# Substitutions in a minibinder against cytochrome c

The target is cytochrome c from Flavobacteriaceae.

Target sequence: MDRGSKLYRKNCVVCHGKNGTGKGKRIPPLAQSDYLLNNIDKSIRGIKYGLKGEIMVNGVTYDKVMKPSGLTDPEITDIMNFILNSWDNTTETLITVETVKKVIKQ

Starting binder sequence: MNERRARAILALGRRVATEPDPEVRDRAFELAMFQFRKMSAADQQRLVGRVRSSPALRALARAHRRYARERGLPLATSGTYDRAHRLLLREFGQ

This is the structural model for those sequences.
Amino acid sequence: MDRGSKLYRKNCVVCHGKNGTGKGKRIPPLAQSDYLLNNIDKSIRGIKYGLKGEIMVNGVTYDKVMKPSGLTDPEITDIMNFILNSWDNTTETLITVETVKKVIKQ
Amino acid sequence: MNERRARAILALGRRVATEPDPEVRDRAFELAMFQFRKMSAADQQRLVGRVRSSPALRALARAHRRYARERGLPLATSGTYDRAHRLLLREFGQ
Repeated sequence: MDRGSKLYRKNCVVCHGKNGTGKGKRIPPLAQSDYLLNNIDKSIRGIKYGLKGEIMVNGVTYDKVMKPSGLTDPEITDIMNFILNSWDNTTETLITVETVKKVIKQ
Repeated sequence: MNERRARAILALGRRVATEPDPEVRDRAFELAMFQFRKMSAADQQRLVGRVRSSPALRALARAHRRYARERGLPLATSGTYDRAHRLLLREFGQ
């Protein structure tokens, strides 16, 4: 979790905020995000390869482009486990490096 | 008590108990302890009391000792560990 927290601060905070609350109606929250928690594979793909197009998060539509992170599979693993379990997010799912490796570009 | 968090901790503890890959096992342990530490002291005590003979919590206690040893951290009886770690080791550590 310390590894994921540091990576989040370095790579994600500028857009999603220290508390994962996003930015208004432009950048979606990660905290208590139905999209994140119900679409783990798509979330990993977004970090690996970027996210483009409309998504709905907690009933609100977002269409902001997210660029690929440039992070390695182990780093993405650590960030995902941090995000999925921070700010009142809770999941029984453990993200492994193999989980991230299996997510391919679509 | 936050029942989703309690379920997650117990599921991760079961994963720790059965996982042969030490890297996956250590990640499961780290995540379980992160979730357990977020519980209030009262909720930590309630979880420990609810599951008196828990393979999951015993697996977490064993993993804690192994994790600390591998990293050169002091074992278990000192103020080096926070409240959650000390409670787990006291109740389930052998």

All structures and changes in binding described here are computational predictions, not experimental observations.

## R27Q+A28I

The R27Q+A28I candidate is predicted to engage the target far less strongly than the starting design. In the binder's helix 2, Arg27 rests on target Thr77 and forms a salt bridge with Asp78, despite the like charge of nearby target Arg3. Binder Ala28 only grazes target Leu94. Glutamine removes the charge and isoleucine adds bulk, but the candidate has no reliable binding geometry to show which matters. Neither substitution is kept.

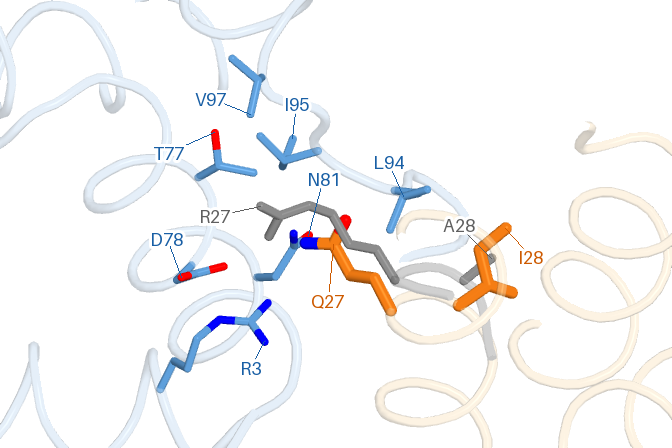
R27Q+A28I near target Arg3, Thr77, Asp78 and Leu94, with old side chains gray, new ones orange and target residues blue. The close-ups each come from a single predicted structure, whose polar contacts are dashed; only those that persist from model to model count as bonds in the text.

## L31F+K38E

Were the binder to take on L31F+K38E, the predicted result would be a large loss of binding. Both positions lie in helix 2: Leu31 sits against target Met1 and Asn85, and Lys38 hydrogen-bonds to the Asn85 backbone. A phenyl ring may crowd the first site, and glutamate cannot donate to a backbone carbonyl as lysine can. No dependable complex emerges, and the starting design stays.

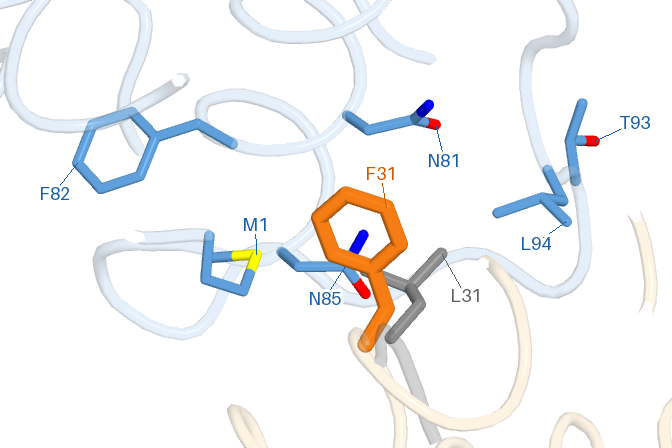
L31F beside target Met1, Asn81, Phe82 and Asn85.

## L12Y

For L12Y, the prediction is that binding improves. Leu12, in the binder's helix 1, scarcely reaches target Leu94. Tyrosine lies against target Thr93 and Leu94 and hydrogen-bonds to Asn85 and the Thr93 backbone, although binder Ala8 loses its contact with target Glu92. The longer side chain appears to fill space that leucine leaves open. This candidate becomes the best design so far.

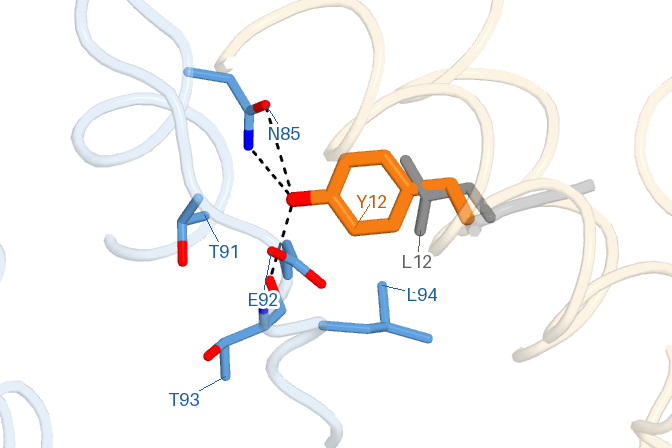
L12Y beside target Asn85, Glu92, Thr93 and Leu94.

## T18R+V24D

The T18R+V24D candidate is expected to bind more strongly than the best design so far. Binder position 18, in helix 1, has no lasting target contact with either side chain. Position 24, in helix 2, rests on target Thr96 as valine or aspartate. Elsewhere, binder Ala28 takes over from Arg27 against target Leu94, and binder Lys38 gains a hydrogen bond to the target's Trp87 backbone. The gain may reflect this reseating, but neither substitution can be credited alone. Both carry forward.

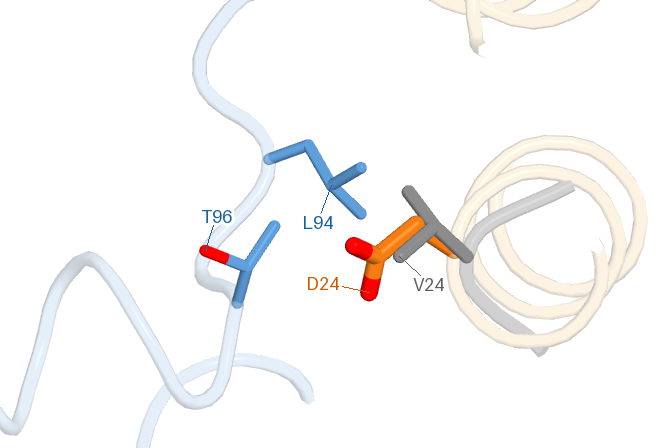
V24D beside target Leu94 and Thr96.

## R15M+Q35Y

Adopting R15M+Q35Y would, in the model, bring a severe loss of binding. Arg15, in the binder's helix 1, leans on target Leu94. Gln35, in helix 2, hydrogen-bonds to target Asn85 and to the backbone at Asn85 and Asn89. An amide can both donate and accept such bonds, and a bulky tyrosine may be unable to reproduce them, though the loss of arginine could also contribute. The candidate cannot be placed reliably on the target and is dropped.

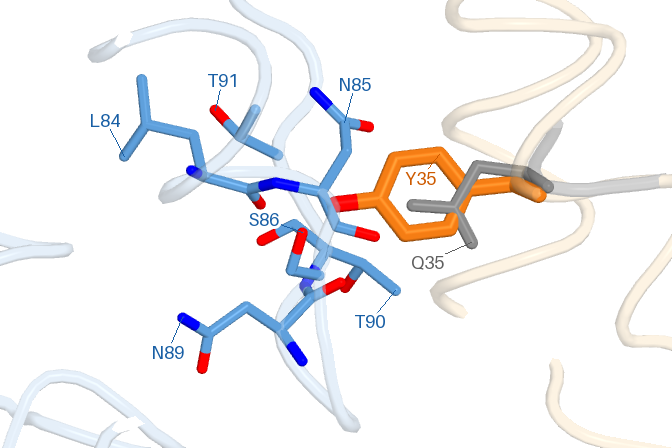
Q35Y, laid onto the earlier design's pose, near target Asn85, Asn89 and Thr90.

## H64A

With H64A, predicted binding holds about steady. Neither histidine nor alanine at this site in the binder's helix 4 keeps in contact with the target. The bond from binder Lys38 to the target's Trp87 backbone disappears, with little apparent cost. His64 is retained.

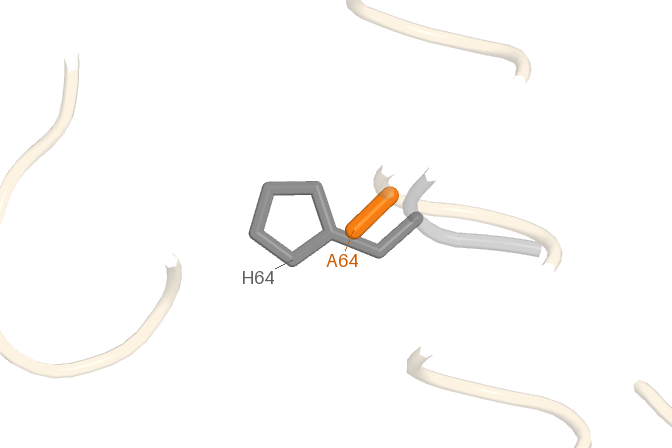
H64A, with no target residue close enough to be drawn.

## D24N+L31N

The D24N+L31N candidate is modelled as engaging the target more strongly than the best design so far. In the binder's helix 2, position 24 loses its charge but stays on target Thr96. Leu31 lies against target Met1, Asn81 and Asn85; asparagine gives up Met1, keeps the others and hydrogen-bonds to Asn81. An amide plausibly suits these polar neighbors, although the substitutions are not tested separately.

Elsewhere, binder Arg5 and Glu30 gain hydrogen bonds to the target backbone at Trp87 and Met1, respectively, and binder Tyr12 settles against target Glu92. Both substitutions join the best design so far.

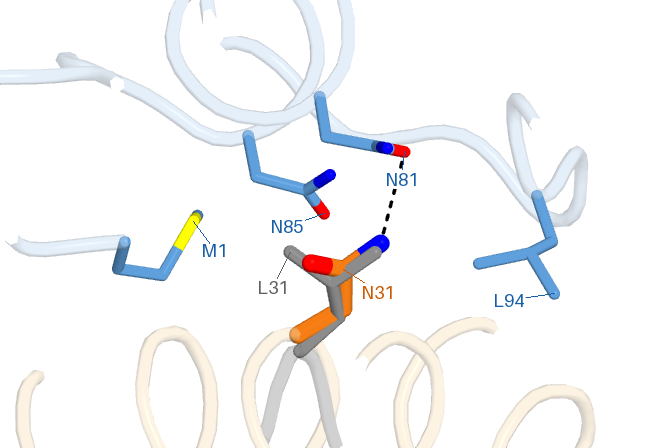
L31N beside target Met1, Asn81, Asn85 and Leu94.

## N24D+K38E

Were the binder to acquire N24D+K38E, predicted binding would fall sharply. The binder shifts, and both helix 2 positions disengage: residue 24 leaves target Thr96, and residue 38 loses its bonds to the target backbone at Asn85 and Trp87. Binder Arg4, Arg5 and Glu30 lose hydrogen bonds too. Since Asp24 is tolerated in an earlier design, the charge reversal at position 38 is the likelier cause. The pair is discarded.

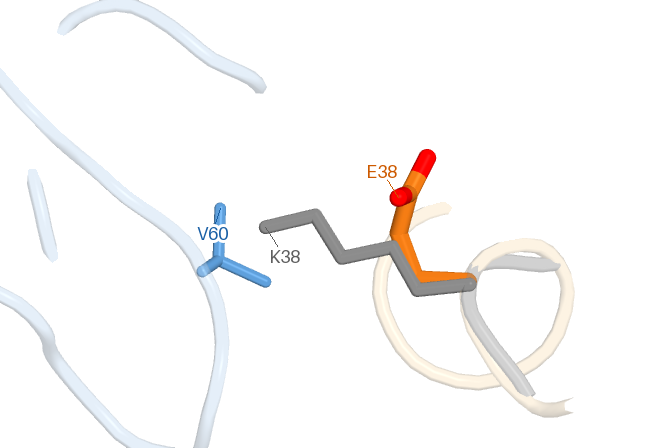
K38E near target Val60, with the old binder laid onto the new pose.

## E30W

The computed verdict on E30W is that binding deteriorates. Glu30, in the binder's helix 2, hydrogen-bonds to the backbone of target Met1, whereas tryptophan merely rests against that residue. Binder Glu23 and Arg27 gain salt bridges to target Arg3 and Asp78, respectively. However, binder Arg4 loses its bond to target Thr90, and binder Arg5 lets go of target Trp87 and Asp88. The new contacts apparently fail to repay the lost polar ones, so Glu30 stays.

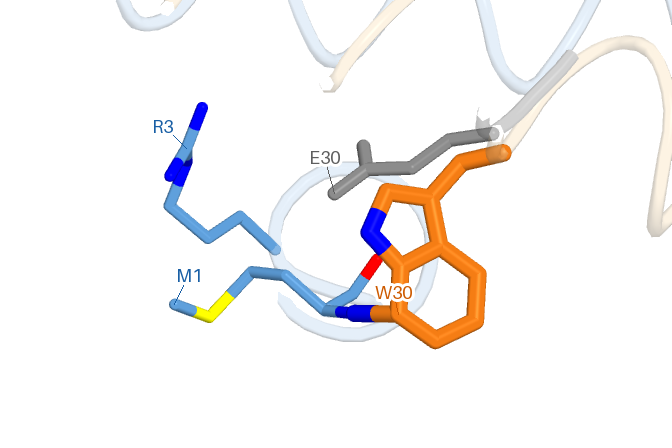
E30W beside target Met1 and Arg3.

## A28D+K38L

The A28D+K38L candidate is predicted to bind much less strongly than the best design so far. In the binder's helix 2, aspartate puts a charge where Ala28 meets the hydrophobic target Leu94. Leucine has no donor to replace the bonds from Lys38 to the target backbone at Asn85 and Trp87. Either mismatch could explain why no credible complex forms, and neither substitution is kept.

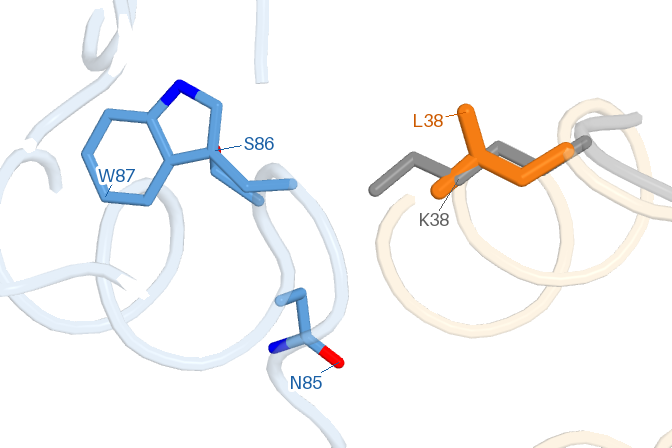
K38L, laid onto the earlier design's pose, near target Asn85, Ser86 and Trp87.

## Y12M

Introducing Y12M would leave computed binding essentially unchanged. In the binder's helix 1, methionine preserves tyrosine's packing on target Glu92 and Leu94 but gives up the contacts with Asn85 and Thr93, hydrogen bonds included. Taken with the earlier gain over leucine, this suggests that reaching the target's loop matters more than the hydroxyl group does. Tyr12 remains.

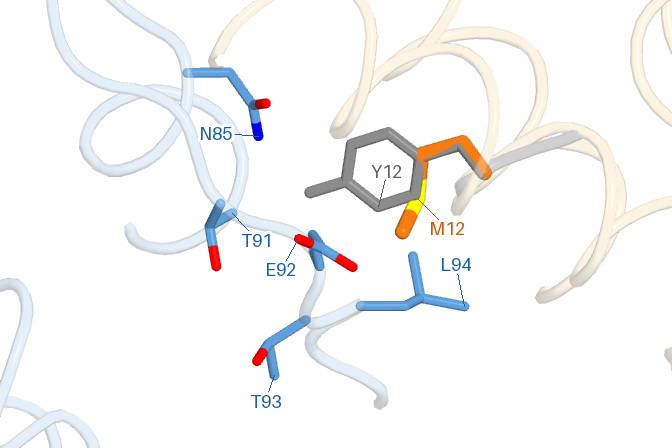
Y12M beside target Asn85, Glu92, Thr93 and Leu94.

## R7K+Q35F

For R7K+Q35F, the expectation is that binding weakens. Binder position 7, in helix 1, only brushes target Glu92 with either side chain. In helix 2, phenylalanine lies against target Asn85 and Thr90 but cannot make the hydrogen bonds of Gln35 to Asn85 and Asn89. Binder Arg4 and Arg5 also lose hydrogen bonds, while binder Arg27 and Glu30 gain salt bridges. The missing amide is the more plausible cause, though it is not isolated. The pair is set aside.

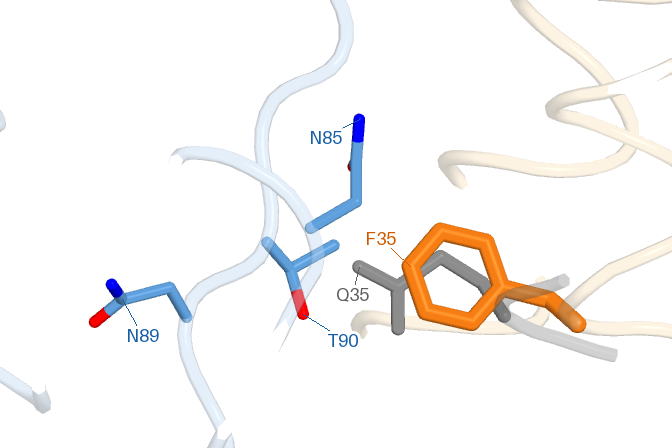
Q35F beside target Asn85, Asn89 and Thr90.

## A28Q+E30N

The A28Q+E30N candidate engages the target far less strongly, by prediction, than the best design so far. In the binder's helix 2, Gln28 loses alanine's contact with target Leu94. Asn30 lacks glutamate's bond to the target's Met1 backbone and only skims Arg3. The binder moves, and its Arg4, Arg5 and Arg15 lose contacts despite gains at Arg27 and Phe34. Extra bulk at position 28 or shorter reach at position 30 may unseat it. Neither substitution carries forward.

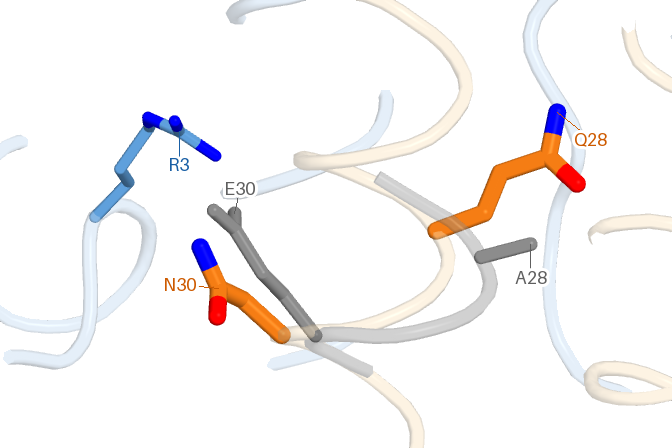
E30N+A28Q near target Arg3, with the old binder laid onto the new pose.

## A28Y+E30S

Were the binder to take on A28Y+E30S, the expected result would be a steep loss of binding. Tyr28 still touches target Leu94, as alanine does, so that contact alone does not account for the drop. Further along helix 2, Ser30 hardly reaches target Met1, and glutamate's backbone hydrogen bond is gone. The lost bond, the large ring or both may be responsible. The best design so far stands.

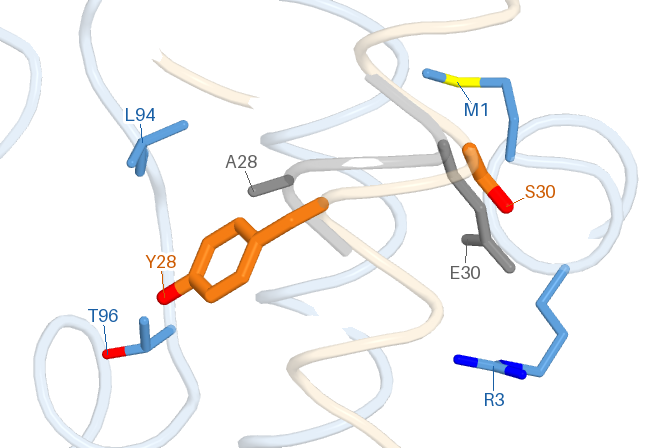
E30S+A28Y near target Met1, Arg3, Leu94 and Thr96.

## H85T

With H85T, modelled binding stays about level. This position in the binder's helix 5 makes no persistent target contact as histidine or threonine, which probably explains the tolerance. The substitution is not adopted.

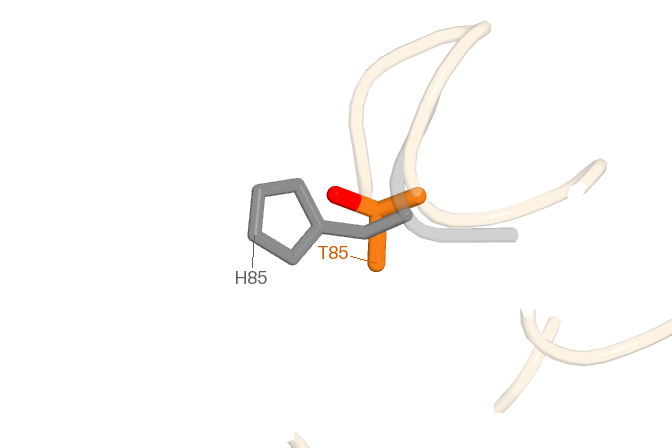
H85T, with no target residue near enough to be shown.

## F34I+K38D

The F34I+K38D candidate is computed to bind far more weakly than the best design so far, and it finds no well-defined position on the target. In the binder's helix 2, Phe34 spans target Met1, Phe82 and Asn85, a surface that the smaller isoleucine may cover poorly. Aspartate cannot donate the hydrogen bonds that Lys38 makes to the target backbone. Every replacement of Lys38 accompanies a large predicted loss, though always alongside another change. Both original residues stay.

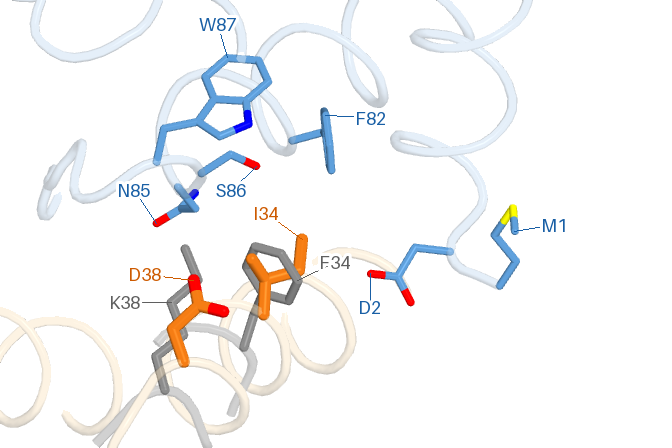
F34I+K38D near target Met1, Phe82, Asn85 and Trp87.

## A8G+A11L

Giving the binder A8G+A11L would lower its predicted binding. In helix 1, Ala8 lightly touches target Thr90, Thr91 and Glu92, while glycine grazes only Thr91. Leu11 rests on target Glu92 just as alanine does. Elsewhere, binder Arg4 loses its bond to target Thr90, Arg5 its salt bridge to target Asp88, and Tyr12 its contact with target Glu92. Glycine may loosen the helix, or leucine may push it from the loop. The alanines are retained.

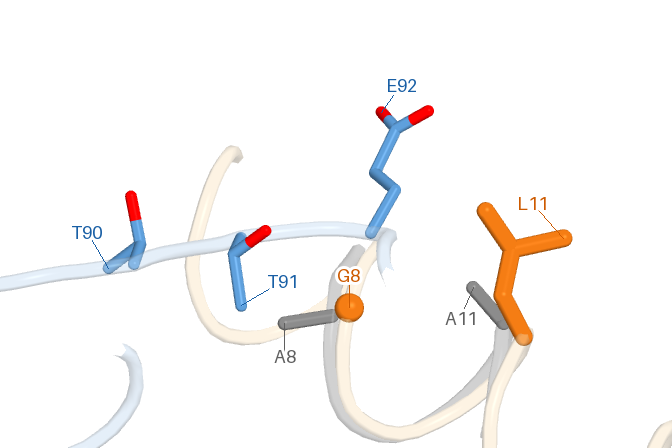
A8G+A11L beside target Thr90, Thr91 and Glu92.

## R27K

For R27K, the prediction is that binding deteriorates greatly, leaving no trustworthy model of the complex. Arg27, in the binder's helix 2, lies on target Thr77 near the like-charged Arg3. Lysine keeps the positive charge, so arginine's greater reach or flat guanidinium group may be what counts. The modest contacts do not explain so large a loss. Arg27 stays.

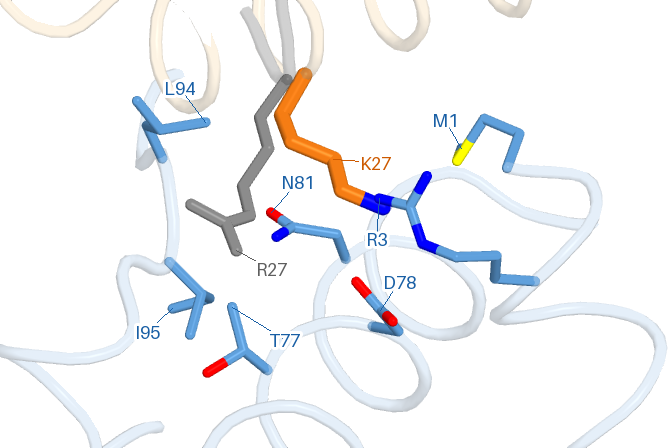
R27K, laid onto the earlier design's pose, near target Arg3, Thr77 and Asp78.

## The resulting design

The best design overall is the D24N+L31N candidate, which differs from the start by L12Y+T18R+V24N+L31N. It is predicted to bind far better than the starting design, with a confidently modelled interface.

Final binder sequence: MNERRARAILAYGRRVAREPDPENRDRAFENAMFQFRKMSAADQQRLVGRVRSSPALRALARAHRRYARERGLPLATSGTYDRAHRLLLREFGQ

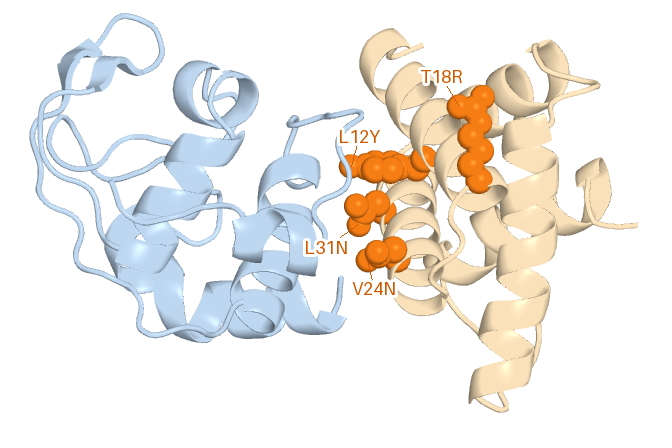
The whole final complex, with the target pale blue, the binder pale orange and side chains that differ from the start as orange spheres.

## What the target wants from a binder

The predictions favor a binder whose helix 2 meets the target around Asn85 with well-placed polar groups. Binder Asn31 bonds to target Asn81, Gln35 to Asn85 and Asn89, Lys38 to the backbone at Asn85 and Trp87, and Glu30 to the Met1 backbone. The same helix favors arginine at position 27 against target Thr77, a small Ala28 against Leu94 and the aromatic Phe34 over Met1 and Phe82. Position 24 accommodates valine, aspartate or asparagine on target Thr96.

In helix 1, the predictions favor a far-reaching side chain at position 12, tyrosine or methionine, against target Glu92 and Leu94. Alanines at positions 8 and 11 suit the close approach to that loop, while binder Arg4, Arg5 and Arg15 meet target Thr90, Asp88 and Leu94, respectively.

The clearest changes to avoid are lysine at binder position 27 and tryptophan at position 30, each predicted to weaken binding on its own. Paired substitutions argue, less directly, against acidic or hydrophobic residues at position 38, aromatic rings at positions 31 and 35, and anything larger than alanine at position 28. The substitutions at positions 64 and 85, which make no lasting target contact, offer no predicted gain.